Fitting a Helical Minibinder to a Putative Pre-16S rRNA Nuclease

A surface that mixes aromatic side chains, exposed strand backbone and charges of both signs poses a chemical problem: a binder must cover the nonpolar parts while supplying partners for the polar groups it takes out of water. The target here, a putative pre-16S rRNA nuclease from a Gammaproteobacteria bacterium, presents such a surface to a 92-residue minibinder. All structures and outcomes below are computed predictions, plausible but untested by experiment.

Target sequence: MKQPAGGAPRGTLLAFDYGSRRIGVAVGELSPPTASAFATIGARNGQPQWEQLDQLIEEWRPVALIVGIPHHADGSESPVGAAAREFGAALEQHYSLPIHFVDESLTSRQADAELREKRKRGMLRRRVRRDDSDRIAARLILESWLARNTEQS

Starting binder: QEAPFARMSDAELRAQIEQFADKAERLLRRARRRKEEAGEDSDEAEELKDYIQRLKFHFYNLLKQFYEYAERRNNEELMELILRLEEKFLDQ

Here is the predicted structure of the unmutated complex.
Amino acid sequence: MKQPAGGAPRGTLLAFDYGSRRIGVAVGELSPPTASAFATIGARNGQPQWEQLDQLIEEWRPVALIVGIPHHADGSESPVGAAAREFGAALEQHYSLPIHFVDESLTSRQADAELREKRKRGMLRRRVRRDDSDRIAARLILESWLARNTEQS
Amino acid sequence: QEAPFARMSDAELRAQIEQFADKAERLLRRARRRKEEAGEDSDEAEELKDYIQRLKFHFYNLLKQFYEYAERRNNEELMELILRLEEKFLDQ
């Protein structure tokens, strides 16, 4: 994606780490480029809880939505990746917002490592929960997209 | 290397800070009101407590980035504004 000439792009972004039972959510901004692990929403039979998504969209009024696409080590798309693309298509149909995909197979592993490192350093007071990992993975997805789409040179 | 955010004038930076402060105030006020209405110790109040903390964290991240840019510009007025906003929205 190209940056607009003569001005900083503006607006809020939501990013998603899709899963069939849980979807991690991150919120961020284009200016300044910012990503925060934010929420986990439920999903059942591959369908998100649309009421929860509706509330997020209404509260944050994002200008675009970001969806992570996991890949196998050989670069092929996994079945979860195919489901994530279907989720992105459903988001576009439901909200009429631009949908961007981040092809990043490492974000969940990075999120788990981040939580384990924080636990080792005593930065977490309670057991790591799957919701924590989902939200961090969503943040990493958003950070990856921002790094590609807000860098200049 | 230039980031688009770094090219904004000081007036544009101030406008962005104020816009996000207004958004933070609206979202936090609504969440706190809903938490009060939900009743002490309810499941809804506990969820809203967590939501409020995540809102604060997000806006803290934004304020931190704004402060770094104001500091690089030696703009003490913006730095003071950001610190006042941090106190207003993040202290409890």

Each candidate is made from, and compared with, the best design so far, called the reference. Target residues are always labelled as such; all others belong to the binder.

1. Glu2Gln removes a charge from helix 1, where the glutamate grazes target Gln152. In the model, the substitution appears neutral and is not kept. Gln2 finds no lasting partner, suggesting that this position contributes little.

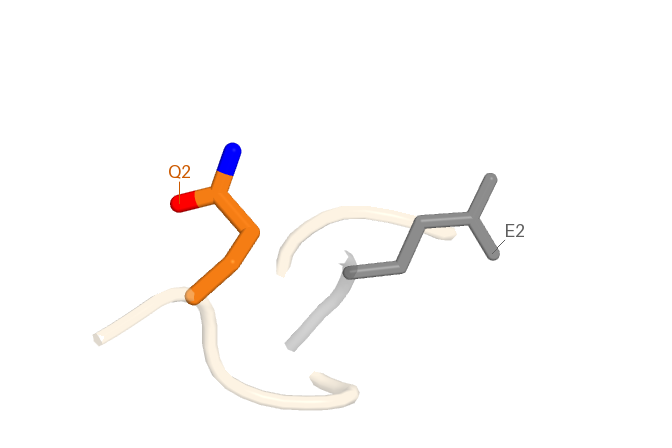
Glu2Gln, with the old binder laid onto the new pose, the old side chain gray and the new orange; target residues, blue in other close-ups, are too distant to be drawn. Only one of the repeated predictions is pictured each time, with dashes for its possible hydrogen bonds; the text follows the consensus of the predictions, so the two can differ.

2. Phe57His + His58Gln alters helix 3. Phe57 only brushes target Ser36, whereas His58 hydrogen-bonds to that serine and lies against target Val27, Gly28 and Trp60. The predicted outcome is a much looser binder, so the reference stands. No reliable bound arrangement emerges. His58 has more contacts to lose, but this pair alone cannot assign blame.

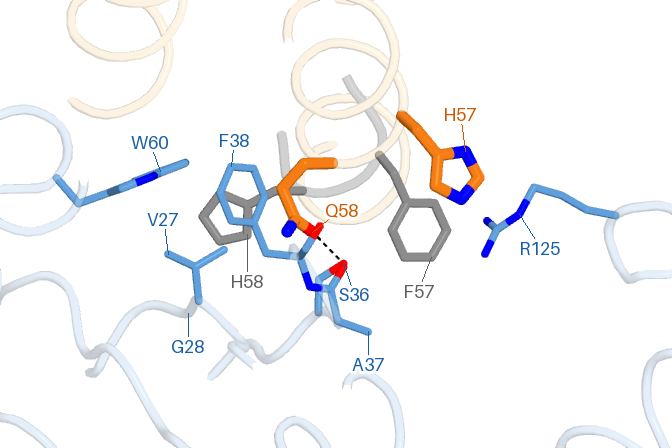
Phe57His + His58Gln, with target residues including Val27, Gly28, Ser36 and Trp60.

3. Met8Tyr replaces a loop residue in faint contact with target Ala8 and Arg10. Set against the reference, its computed binding is inferior, and it is dropped. Tyr8 rests on target Gly7 and hydrogen-bonds to the backbone of target Ala8, gains that do not explain the decline.

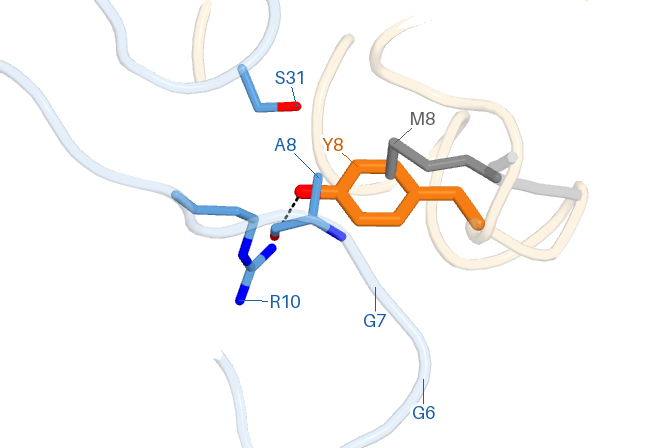
Met8Tyr beside target Gly7, Ala8 and Arg10.

4. Lys23Glu + Leu27Phe + Phe59Tyr changes three residues touching target Trp60. Lys23 also hydrogen-bonds to that residue's backbone and to target Thr12, while Leu27 meets target Glu59. The result is predicted to be a far poorer binder and is discarded. The binder shifts, and Glu23 makes neither hydrogen bond, although both new rings reach the tryptophan. Charge reversal near acidic target residues and added bulk may each contribute.

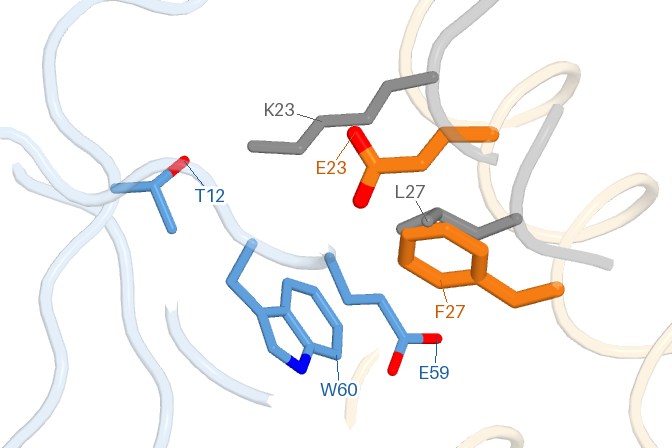
Lys23Glu and Leu27Phe with target Thr12, Glu59 and Trp60.

5. Gln16Glu + Asn61Trp + Leu62Tyr spans two helices. Gln16 touches target Arg10 and hydrogen-bonds to the backbone of target Ser31, Asn61 hydrogen-bonds to target Ser36, and Leu62 covers target Glu29, Pro32 and Thr34. This binder ends up with far worse predicted binding and is set aside. It has no dependable placement, perhaps because two large rings cannot fit against the target strand.

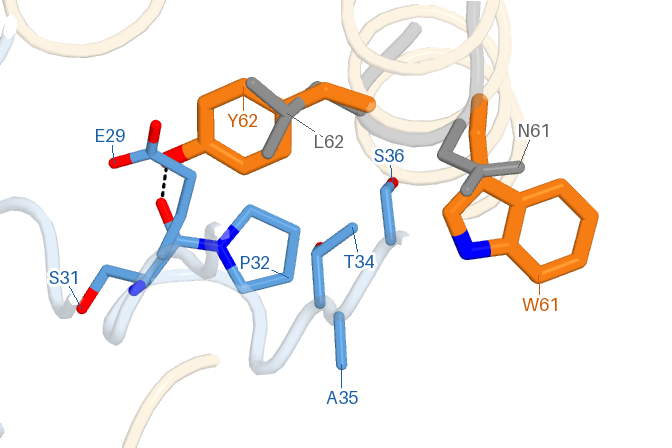
Asn61Trp and Leu62Tyr with target Glu29, Pro32, Thr34 and Ser36.

6. His58Gln alone replaces the histidine lying among target Val27, Gly28, Ser36 and Trp60. As modeled, it appears to impair binding severely and is rejected. Again the bound position is uncertain, so this substitution suffices to reproduce the failure of candidate 2. Glutamine can hydrogen-bond, but probably cannot match the packing of a flat, rigid ring.

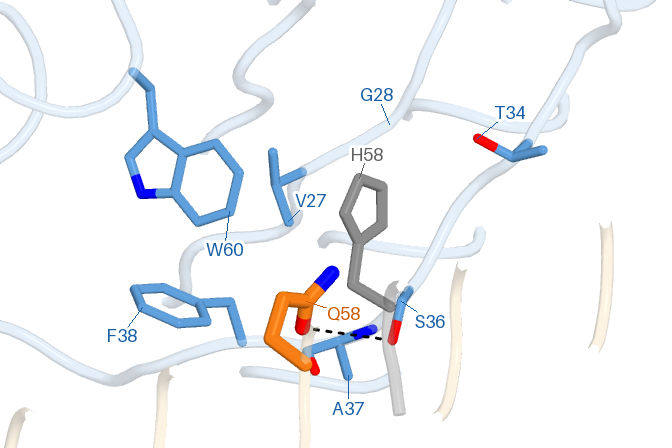
His58Gln among target Val27, Gly28, Ser36 and Trp60.

7. Arg30Gln + Leu55Phe replaces an arginine salt-bridged to target Glu59 and a leucine nestled against target Phe38 and Trp60. By the calculation, the pair appears to compromise binding greatly and is not kept. Gln30 scarcely reaches the glutamate, while Phe55 retains both aromatic neighbors. Either the lost charge pair or crowding could be responsible.

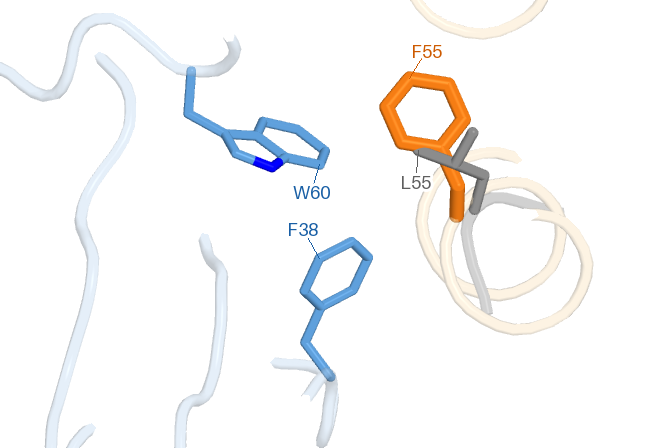
Leu55Phe with target Phe38 and Trp60.

8. Ala15Glu + Phe20His alters helix 2, where Ala15 has no stable contact and Phe20 leans on target Glu29. The predicted outcome is a tighter binder, which becomes the reference. Glu15 forms a salt bridge with target Arg10, and His20 keeps the old packing while hydrogen-bonding to the backbone of target Ser31. Nearby, Gln19 bonds to target Arg10, Gln16 switches from the backbone to the side chain of target Ser31, and Lys23 pairs with target Glu29. This polar network plausibly outweighs two lost contacts with target Trp60, the Lys23 backbone bond and the Phe59 packing, though neither substitution can be credited alone.

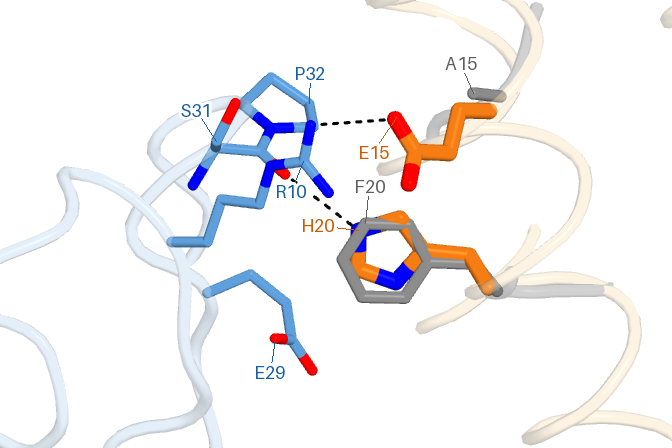
Ala15Glu + Phe20His with target Arg10, Glu29, Ser31 and Pro32.

9. Asp50Ile replaces a helix 3 aspartate that just reaches target Arg135. Set against the reference, its predicted binding is indistinguishable, and Asp50 stays. Ile50 makes no persistent contact, while His58 gains some packing against target Glu29. Position 50 seems peripheral.

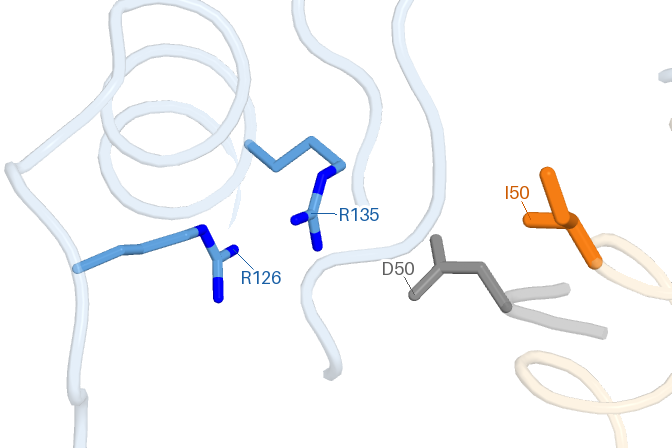
Asp50Ile with target Arg126 and Arg135.

10. Tyr51Gln exchanges a helix 3 ring resting on target Phe38 for a slimmer amide. This is expected to be a better binder and becomes the reference. Gln51 still lies against target Phe38, while Arg30 loses its salt bridge to target Glu59. These contacts offer no clear reason for the gain.

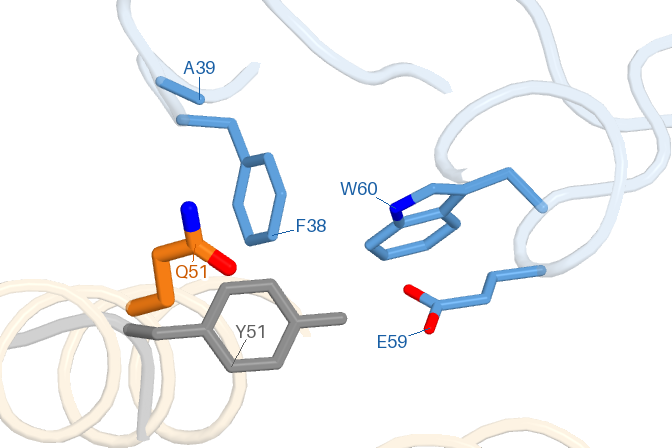
Tyr51Gln with target Phe38, Ala39, Glu59 and Trp60.

11. Arg34Leu replaces a helix 2 arginine that hydrogen-bonds to target Gln55 and forms a salt bridge with target Glu59. The design ends up binding worse in the model, so Arg34 stays. Leu34 holds nothing on the target, and Arg30 resumes pairing with the glutamate. That exchange apparently does not compensate for losing a long, charged side chain at position 34.

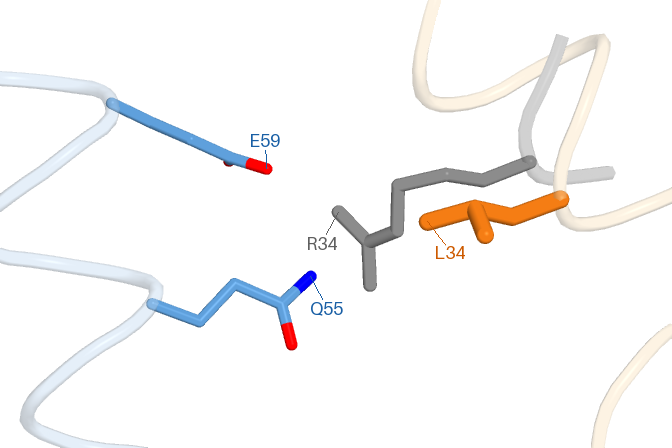
Arg34Leu with target Gln55 and Glu59.

12. Phe5Asn + His20Thr + His58Val removes three rings. Phe5 covers target Ser31 and Pro32, His20 engages target Glu29 and Ser31, and His58 now hydrogen-bonds to both target Glu29 and Ser36. The modeled combination appears to impair binding and is dropped. Asn5 disengages, Thr20 nearly does, and Val58 touches target Val27, Phe38 and Trp60 without hydrogen bonds. The binder shifts, bringing Met8 and Leu13 onto target Pro32 but breaking polar links from Gln16, Gln19 and Lys23. The new packing probably cannot repay those losses.

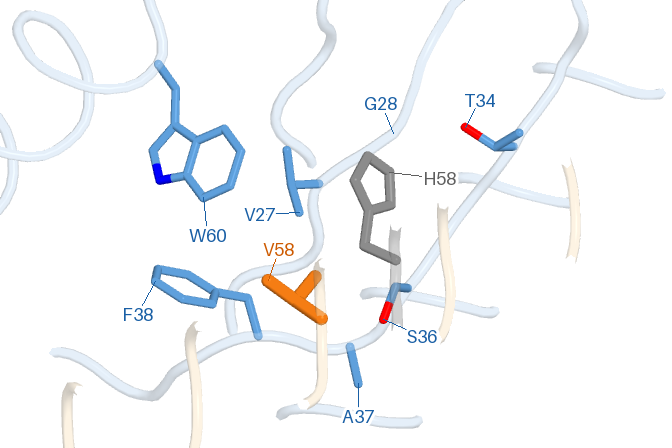
His58Val among target Val27, Ser36, Phe38 and Trp60.

13. Phe5Leu + Arg54Gln + His58Phe revisits two of those rings, with the same partners, and replaces an arginine that hydrogen-bonds to the backbone of target Phe38 while lying close to target Arg135. According to the model, the set compromises binding heavily, and it is discarded. Leu5 retains target Pro32, and Gln54 touches target Phe38 without the backbone bond. Phe58 packs broadly but cannot hydrogen-bond, and Glu15, Gln16 and Gln19 lose polar contacts. Filling space seems insufficient here, although the three effects cannot be separated.

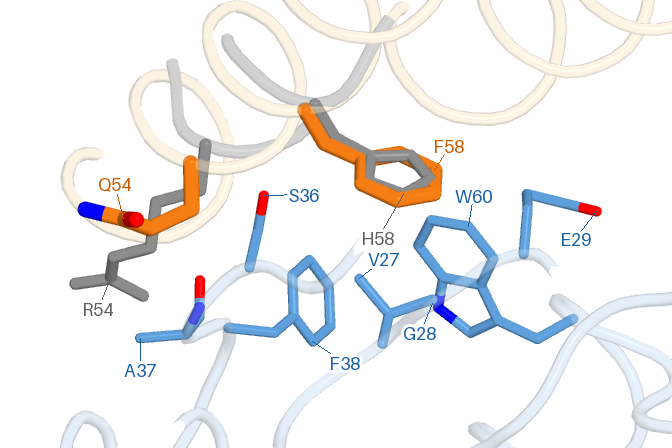
Arg54Gln and His58Phe with target Glu29, Ser36, Phe38 and Trp60.

14. Arg34Lys + Gln51Glu + His58Arg changes the partners of target Gln55 and Glu59, target Phe38, and target Glu29 and Ser36, respectively. The prediction is a far looser binder, leaving the reference unchanged. No trustworthy complex emerges. Arginine may be too long for the histidine's niche, but the other substitutions could also matter.

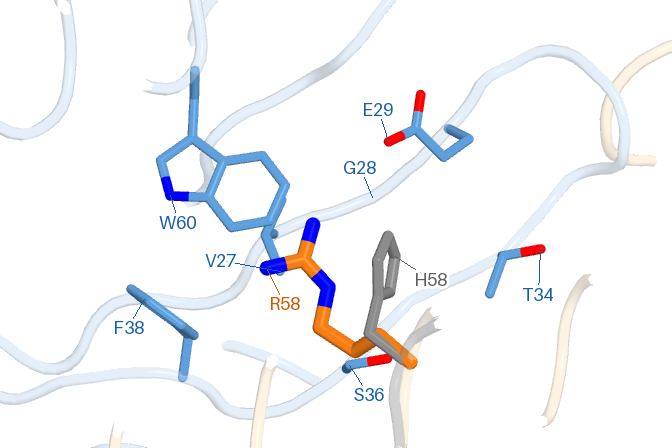
His58Arg, laid onto the earlier design's pose, with target Val27, Glu29, Ser36 and Trp60.

15. Gln1Asn + Pro4Lys + Leu27Phe replaces an unengaged first residue, a proline grazing target Glu151, and the leucine against target Glu59 and Trp60. Compared with the reference, its computed binding is far inferior, and it is rejected. Asn1 remains free, Lys4 brushes target Pro33 and Thr150, and Phe27 extends to target Phe38, while Gln19 loses its bond to target Arg10. Phe27 also appears in candidate 4, making its bulk a suspect, though it is never tested alone.

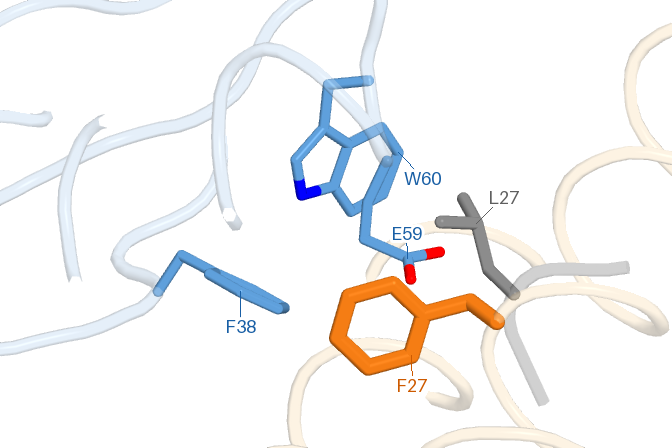
Leu27Phe with target Phe38, Glu59 and Trp60.

16. Arg26Lys shortens a helix 2 side chain that hydrogen-bonds to the backbone of target Glu59 near the like charge of target Arg61. This binder is predicted to be on par with the reference, which is retained. Lys26 has no regular partner, and Lys23 trades its salt bridge to target Glu29 for a backbone bond to target Trp60. Reduced repulsion may offset the lost bonding.

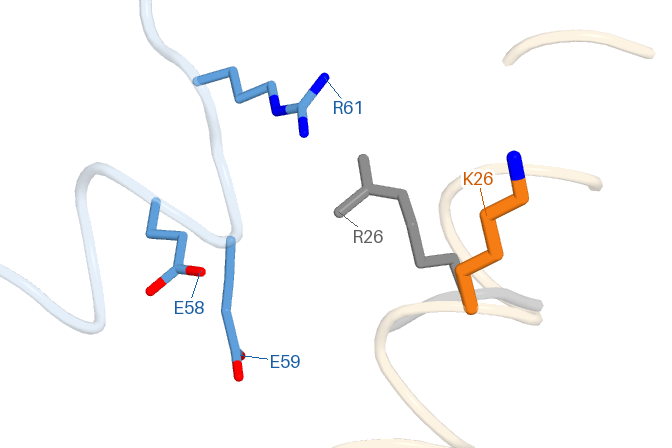
Arg26Lys with target Glu58, Glu59 and Arg61.

17. Gln1Ser + Pro4Ala + Ala31Leu changes three residues whose only contact is the light touch of Pro4 on target Glu151. The design ends up with better predicted binding and becomes the reference. Ser1 and Ala4 make no sustained contact, and Leu31, on helix 2, merely skims target Glu59. The contacts do not explain the gain; an effect on the binder's own helices is possible.

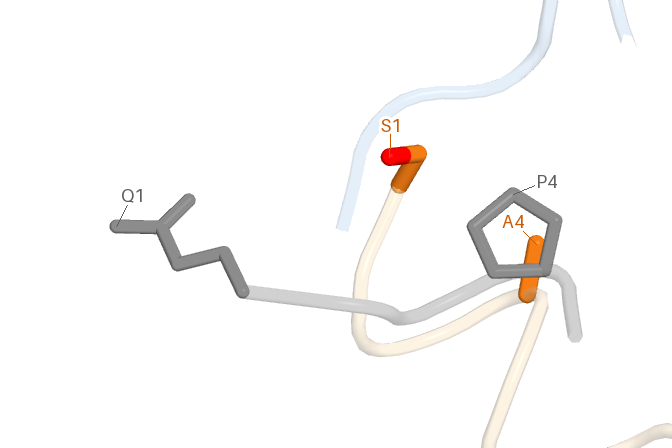
Gln1Ser and Pro4Ala, with the old binder laid onto the new pose and no target residue near enough to be drawn.

The best design is candidate 17, carrying Gln1Ser + Pro4Ala + Ala15Glu + Phe20His + Ala31Leu + Tyr51Gln. It is predicted to bind far better than the starting design, and its interface is modeled with confidence.

Final binder: SEAAFARMSDAELREQIEQHADKAERLLRRLRRRKEEAGEDSDEAEELKDQIQRLKFHFYNLLKQFYEYAERRNNEELMELILRLEEKFLDQ

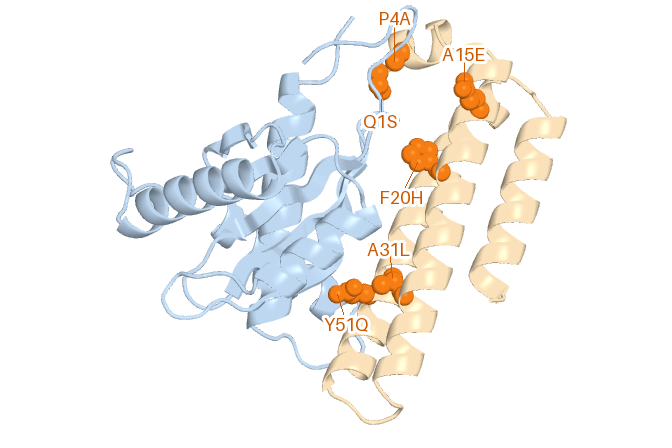
The final complex, with the target pale blue, the binder pale orange and the side chains that differ from the start as orange spheres.

The predictions favor an interface carried by helices 2 and 3. The clearest preference is for His58, whose compact ring both packs against target Val27, Gly28 and Trp60 and hydrogen-bonds to target Glu29 and Ser36. Around it, Leu27 and Leu55 cover target Trp60, while Leu62, Gln65 and Phe66 meet target Pro32. Against target Phe38, glutamine is preferred to tyrosine at position 51, and Arg54 supplies a bond to the target backbone.

Along helix 2, the predictions favor complementary polar groups: Glu15 and Gln19 for target Arg10, Gln16 and His20 for target Ser31, and positive side chains at positions 23, 30 and 34 for target Glu29, Glu58 and Glu59, respectively. They argue against replacing His58 or making position 34 nonpolar. More tentatively, since these changes come only in combinations, they disfavor an acid at position 23 and large aromatic side chains in place of Leu27, Leu55, Asn61 or Leu62.